# A nanobody against a KTSC domain

The binder covered a mostly helical face of a KTSC domain-containing protein from Alphaproteobacteria. This surface included an acidic stretch of helix, a loop bearing a phenylalanine, and a neighboring strand.

Target sequence: MPSTSIRKTEYDPDSKTLSVWFVASGKRYEFENVPPDIYAEFRAAFAKGRYFNDHIRNHFRYRLVPTDDR

Starting nanobody (VHH): QVQLQESGGGLVMTGGSLRLSCAVSGRSFSDLTYAWFRQAPGKEREFVSGMGAIGGRTYSADSVKDRFTISRDKTKNTVYLQMNSLKPEDTAVYYCAAARVSKASDSSGSDGADYWGQGTQVTVSS

Computed backbone of the complex, before any changes:
């Protein structure tokens, strides 16, 4: 079990944009066109890092976003 | 009120297979997300495999992801863990866990569970 690989998530249902902040790097990534049902499953997952790796990483176009909380 | 009852544990040789069952009773099977956790003696309880409530997408710990598969049968209100290629380090008590989707948080691990089964022992011998 990853202990705390994901620090924070935000989801905009209108644009379907998912933001994920990672604990280790402090980096924020934005994922495009994430369906609401995937976000709902991800938010409820017992192991969010594992869910992310299996169903979000490499499944949606994304970009690295500079964060104020570097 | 939701109750979870595990079964299917036992003694198995290295390389063998077992299927664990978690019978779910009480309110709506589809309102819950499920996972299996395990705890070996002297170790912390750890996540094994989980399944999303809506799409049923599965996700697993690296140590088991090519060997263990979580699944469900909605007609029987049962969640399964198929365990293949078992190793001595898989020896543990296995727990079924569930959480209401509406109670979801950013927290991971066992702290997110609303309901727990009593556990079933799996022992893998060489």
């Amino acid at each position: 079990m990853p202990s705390t690989s994901i620090r924070k998530t935000e989801y905009d249902p209108d644009s379907k944009t998912l933001s994920v902040w990672f604990v280790a790097s402090g980096k924020r990534y934005e994922f495009e066109n994430v369906p609401p049902d995937i976000y709902a499953e991800f938010r409820a997952a017992f192991a969010k890092g594992r869910y992310f790796n299996d169903h979000i990483r490499n499944h949606f176009r994304y970009r690295l976003v500079p964060t104020d909380d570097r | 009120q939701v109750q979870l009852q595990e079964s299917g544990g036992g003694l198995v040789m290295t390389g063998g297979s077992l299927r664990l069952s978690c019978a779910v009773s009480g309110r709506s099977f589809s309102d819950l997300t499920y996972a299996w956790f395990r705890q070996a003696p002297g170790k912390e309880r750890e996540f094994v495999s989980g399944m999303g409530a809506i799409g049923g997408r599965t996700y697993s710990a690296d140590s088991v992801k090519d060997r263990f598969t979580i699944s469900r049968d909605k007609t029987k209100n049962t969640v399964y863990l198929q365990m293949n290629s078992l190793k001595p380090e898989d020896t543990a008590v296995y727990y079924c866990a569930a959480a209401r989707v509406s109670k979801a948080s950013d927290s991971s691990g066992s702290d997110g569970a609303d309901y727990w089964g009593q556990g079933t022992q799996v022992t893998v011998s060489s």

All effects on binding were inferred from computed models of the complex, and neither structures nor outcomes were measured. Numbering runs sequentially along each chain, without an antibody scheme. Every mutation was in the binder, and each variant was compared with the parent sequence, the best design up to that point.

At the start, binder CDR2 lay against target E41, Y51 and H55, while CDR3 reached target T9, R43 and K48. Target F46 sat among side chains from CDR1, CDR3 and the framework.

## CDR2 and the pocket around target F46

R57Y, in CDR2, was predicted to be strongly deleterious. The arginine had formed salt bridges with target D37 and E41 and rested against I38, Y51 and H55. The variant could not be placed reliably, possibly because neutral tyrosine gave up the charge pairing.

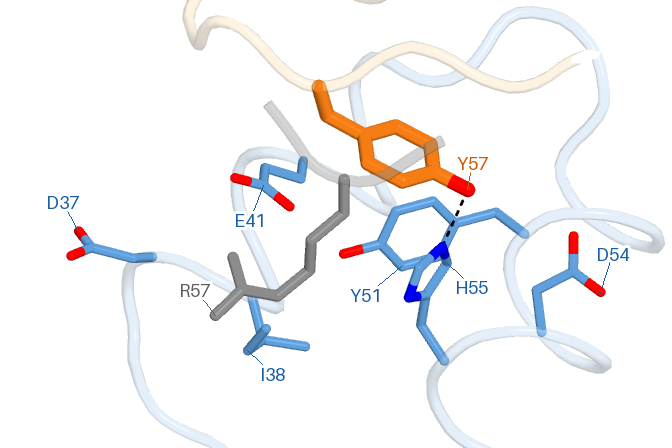
R57Y near target D37, E41, Y51 and H55, with the old side chain gray, the new one orange and target residues blue. Here and below, any dashes link polar atoms that lie close in one sampled model; only those that persist from model to model count as bonds in the text.

With A35S, A97M and S105G together, predicted affinity was far lower, and no dependable binding mode emerged. Binder A35 in CDR1 and A97 in CDR3 had lined the pocket for target F46, while the S105 backbone hydrogen-bonded to target K48. Added polarity, bulk or flexibility could each have been responsible.

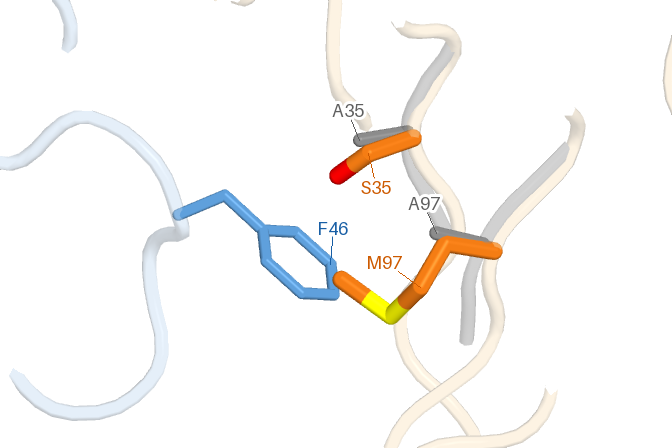
A35S and A97M beside target F46, with the variant laid onto the parent's pose.

G52R was expected to reduce affinity sharply. This CDR2 glycine had only grazed target E41. Although arginine could in principle pair with that acid, the complex was left uncertain, perhaps for lack of room.

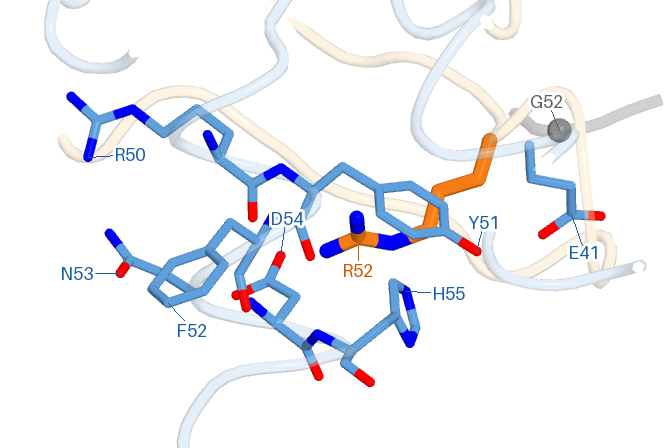
G52R laid onto the parent's pose, near target E41 and R50 through H55.

Predicted binding was greatly reduced by R57T, which had no convincing placement on the target. Short, uncharged threonine could presumably replace neither arginine's reach nor its attraction to target D37 and E41.

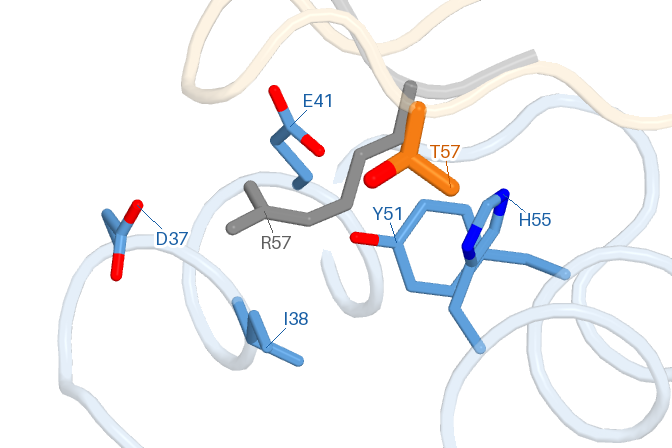
R57T laid onto the parent's pose, with target D37, I38, E41, Y51 and H55.

R57Q gave a much lower predicted affinity and an unresolved binding mode. Glutamine retained some length and hydrogen-bonding ability, which suggested that polarity alone could not replace the salt bridges in this parent.

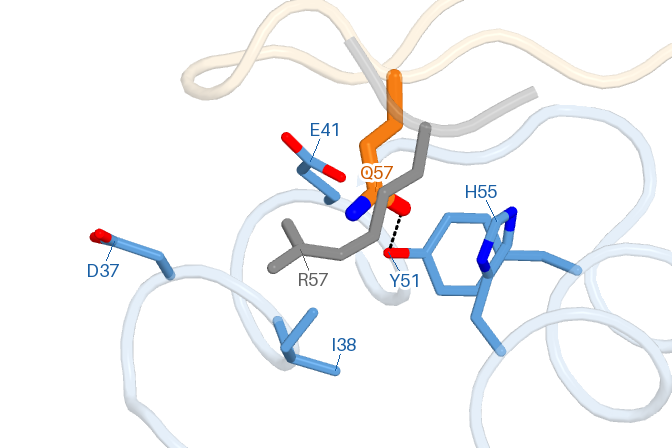
R57Q among target D37, I38, E41, Y51 and H55.

The combination of Y34V, G52D and A104V was predicted to be highly deleterious, and its modelled position was unreliable. Binder Y34 had brushed target F46, and A104 had nestled against target R43 and A44. An aspartate near target E41 may have been repelled, but the mutations could not be separated.

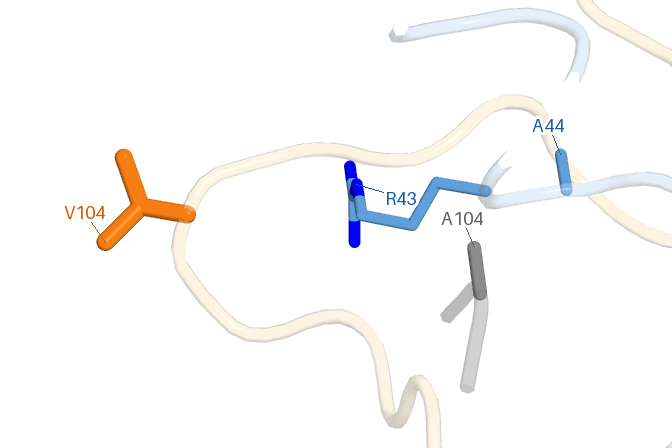
A104V laid onto the parent's pose, beside target R43 and A44.

For I54R, R57D and Y59V together, predicted affinity was lower. The nanobody bound in a different orientation, and position 54 lost its backbone hydrogen bond to target E41. Binder D57 left the acidic helix, plausibly through repulsion, and hydrogen-bonded to the backbone of target F46 and A47. Binder V59 touched only F46, whereas the tyrosine had spanned target A45, A47, R50, Y51 and D54.

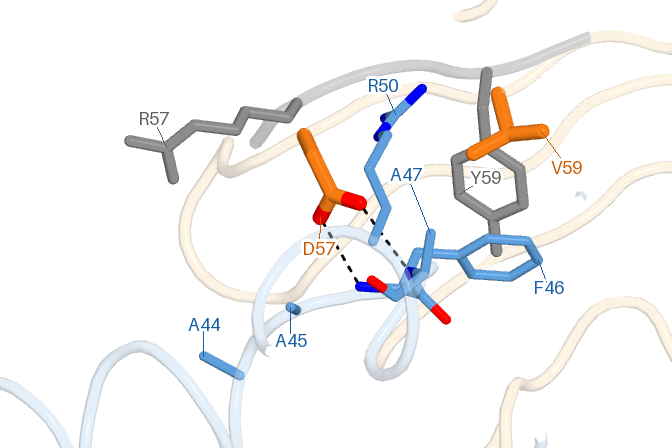
R57D and Y59V near target A45, F46 and A47, with the old binder laid onto the new pose.

Y59F was expected to reduce affinity severely, and the variant found no trustworthy fit. The tyrosine had hydrogen-bonded to the backbone of target F46. Since phenylalanine lacks only the hydroxyl, that group appeared important for anchoring the ring.

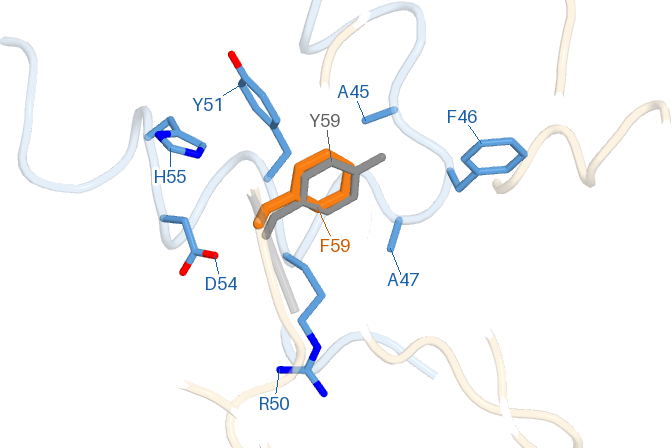
Y59F with target A45, F46, A47, R50 and Y51.

Predicted binding was reduced when I54T, A99G and S108Y were combined. Binder T54 lost the backbone hydrogen bond to target E41, G99 kept little contact with F46, and Y108 merely skimmed K48. Binder A104 and D106 also lost hydrogen bonds to target R43 and T9, respectively. A new one from binder S60 to target D54 apparently did not compensate.

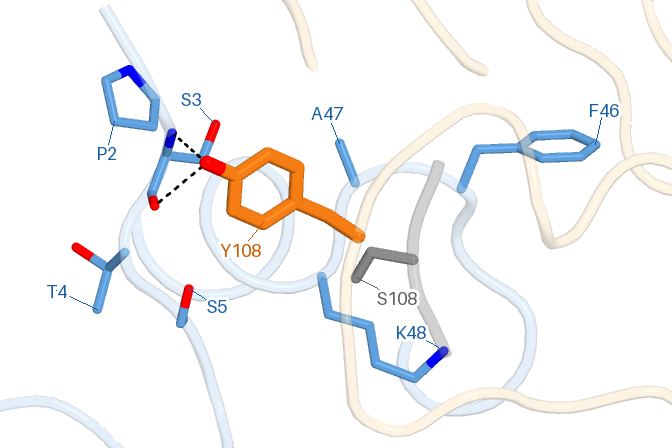
S108Y near target P2 through S5 and F46 through K48.

Y59H lowered predicted affinity. Histidine still lay against target A45, A47, R50 and Y51, but lost the contact with D54 and the hydrogen bond to the F46 backbone, probably because it was too short. Why it fared less poorly than phenylalanine was unclear.

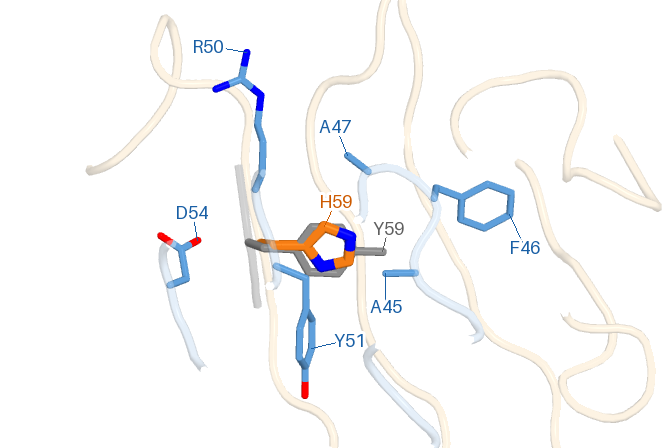
Y59H with target A45, F46, A47, R50, Y51 and D54.

## The central loop and the acidic helix

A99R, in CDR3, was predicted to be beneficial. Alanine had simply touched target F46, whereas arginine kept that contact and hydrogen-bonded to the backbone of target A44 and A45. Further along, binder D106 gained a salt bridge with target R43, and the D106 and S108 backbones paired with those of target T9 and R7. Arginine's grip on backbone carbonyls may have steadied the whole loop. This variant became the parent sequence.

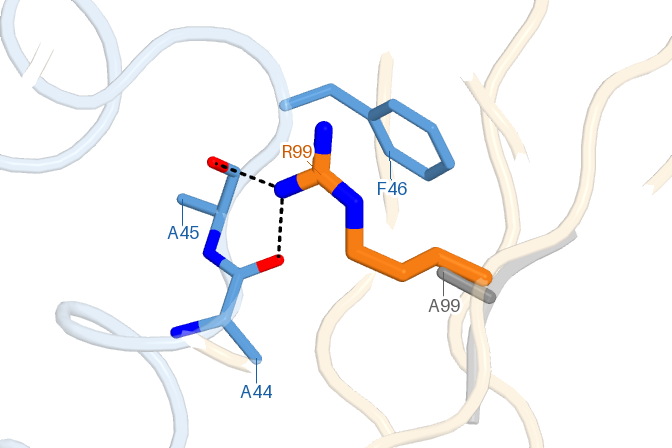
A99R beside target A44, A45 and F46.

G55I, S110E and G112A together were expected to reduce affinity. Binder I55 added contacts with target D37, I38 and E41, but binder R57 lost its salt bridges to D37 and E41, suggesting competition for the same surface. In CDR3, E110 made no lasting contact and A112 only grazed target F46, though either might have affected the loop's shape.

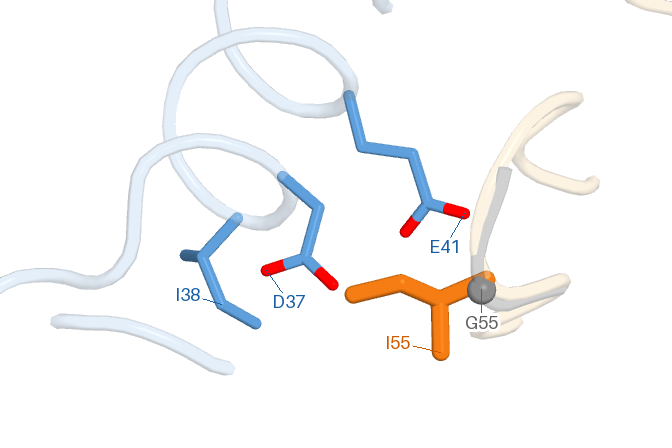
G55I against target D37, I38 and E41.

With Y59K, predicted affinity was much lower and the binding mode was uncertain. Lysine lacked the ring and hydroxyl that had engaged the target's central loop, and it may have brought a positive charge close to target R50.

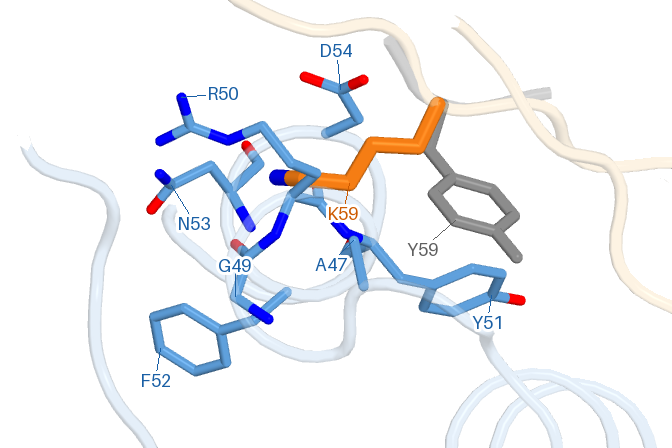
Y59K laid onto the parent's pose, near target A47, R50, Y51 and D54.

R57G was predicted to be strongly deleterious. The salt bridges disappeared, leaving only faint contact with target E41, Y51 and H55. Binder D106 and S108 also lost hydrogen bonds to target T9 and R7, so emptying this site seemed to loosen distant parts of the interface.

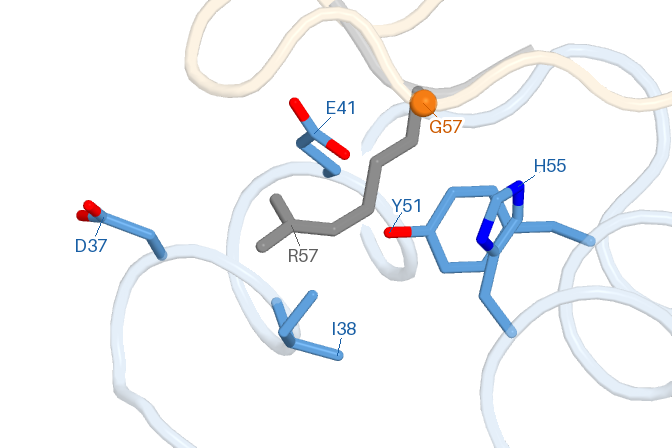
R57G with target D37, I38, E41, Y51 and H55.

R57Y, now made in the parent carrying R99, again greatly reduced predicted binding. The ring rested on target I38 and H55, but nothing replaced arginine's interactions with D37 and E41. Binder S108 also lost its backbone pairing with target R7.

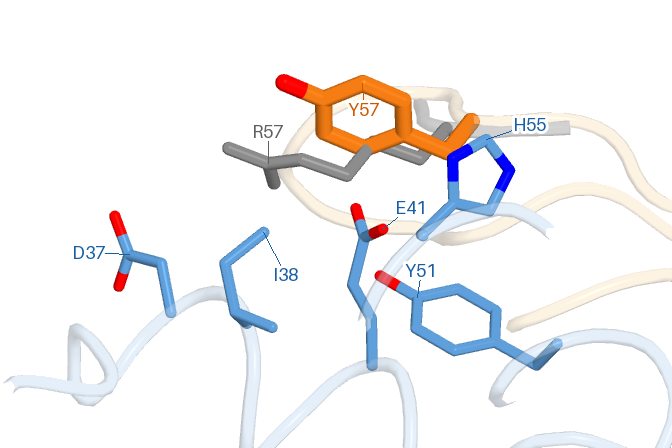
R57Y near target D37, I38, E41, Y51 and H55.

A35L was expected to reduce affinity drastically, and no credible complex was obtained. Leucine might seem a good hydrophobic partner for target F46, but it probably filled space that alanine had left for the ring.

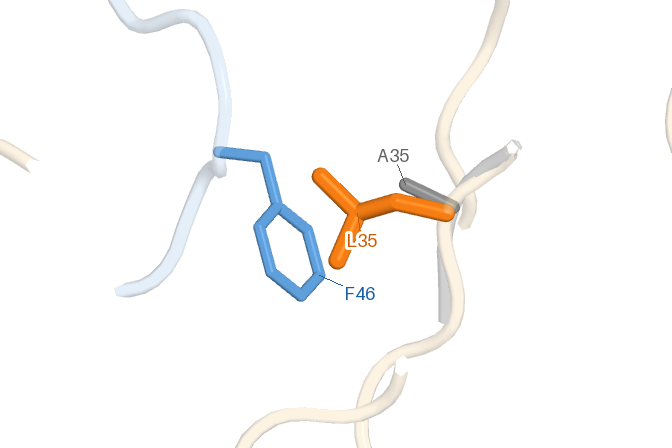
A35L laid onto the parent's pose, beside target F46.

## The strand edge and the CDR2 turn

D106Y was predicted to be neutral. Aspartate had hydrogen-bonded to target T9 and Y39 and formed a salt bridge with R43, whereas tyrosine only leaned against R43. Binder S105 and S108 also lost backbone hydrogen bonds, while binder T33 gained contact with target A44. These contacts did not readily explain the even outcome, and D106 was retained.

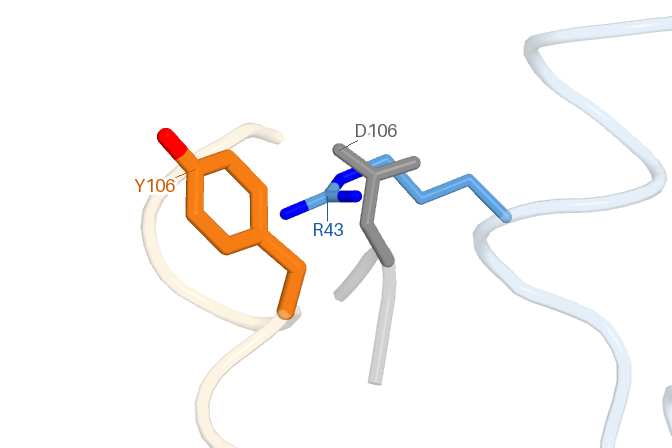
D106Y beside target R43, with the old binder laid onto the new pose.

With Y34K, G55I and R57Y together, predicted affinity was higher. Binder I55 covered target D37, I38 and E41, and binder I54 gained contacts with D37 and A40. Binder Y57 lay against target I38, Y51 and H55, its backbone hydrogen-bonded to E41. Binder K34, like the tyrosine before it, hardly reached target F46.

R57Y alone had been deleterious in the predictions, as had G55I in other company. Isoleucine may therefore have covered the surface arginine vacated, allowing close packing to replace charge pairing, although a role for Y34K could not be excluded. All three mutations entered the parent sequence.

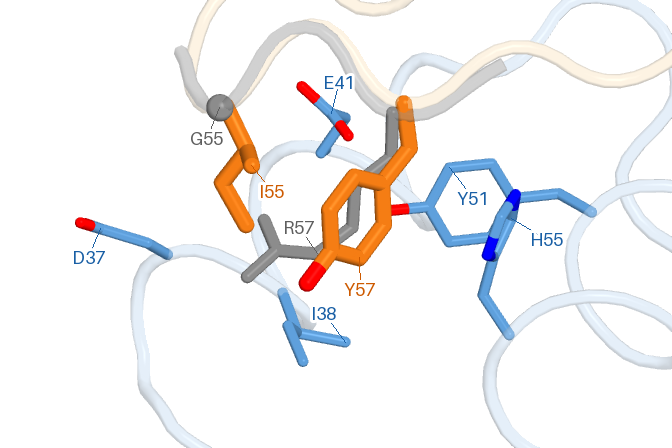
G55I and R57Y against target D37, I38, E41, Y51 and H55.

I54Q left predicted binding essentially unchanged. Glutamine lost the contact with target D37 but still touched A40 and E41 and kept the backbone hydrogen bond to E41, which may have mattered more than side-chain identity. The parent kept I54.

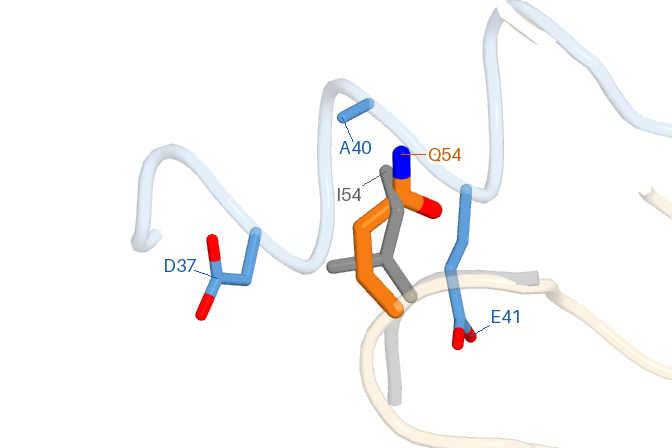
I54Q beside target D37, A40 and E41.

## What the target wanted from a binder

The best design carried Y34K, G55I, R57Y and A99R. Its predicted affinity was far higher than that of the starting nanobody, though its modelled interface was only moderately certain.

Final sequence: QVQLQESGGGLVMTGGSLRLSCAVSGRSFSDLTKAWFRQAPGKEREFVSGMGAIIGYTYSADSVKDRFTISRDKTKNTVYLQMNSLKPEDTAVYYCAARRVSKASDSSGSDGADYWGQGTQVTVSS

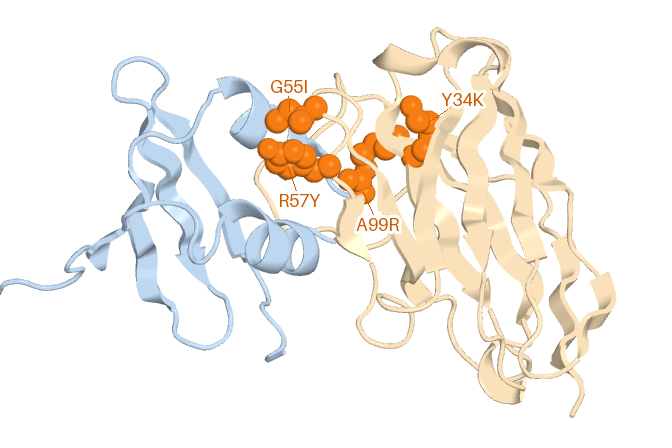
The final complex, with the target pale blue, the binder pale orange and side chains that differ from the start as orange spheres.

The predictions favored a pocket for target F46 lined by binder T33, A35, F37, F47, A97 and A113, with position 35 kept small. Beside it, they preferred hydrogen bonds to the target's loop backbone, supplied by tyrosine at binder position 59 and arginine at 99.

Along the acidic helix, they favored CDR2 backbone hydrogen bonds to target E41, supported either by binder R57 or, better, by I55 and Y57 in the presence of K34. Binder position 54 tolerated glutamine, and 106 tolerated tyrosine. The changes to avoid, on these predictions, were replacing binder Y59, putting large or charged residues at G52, enlarging A35, and removing R57 without otherwise covering target D37 and E41.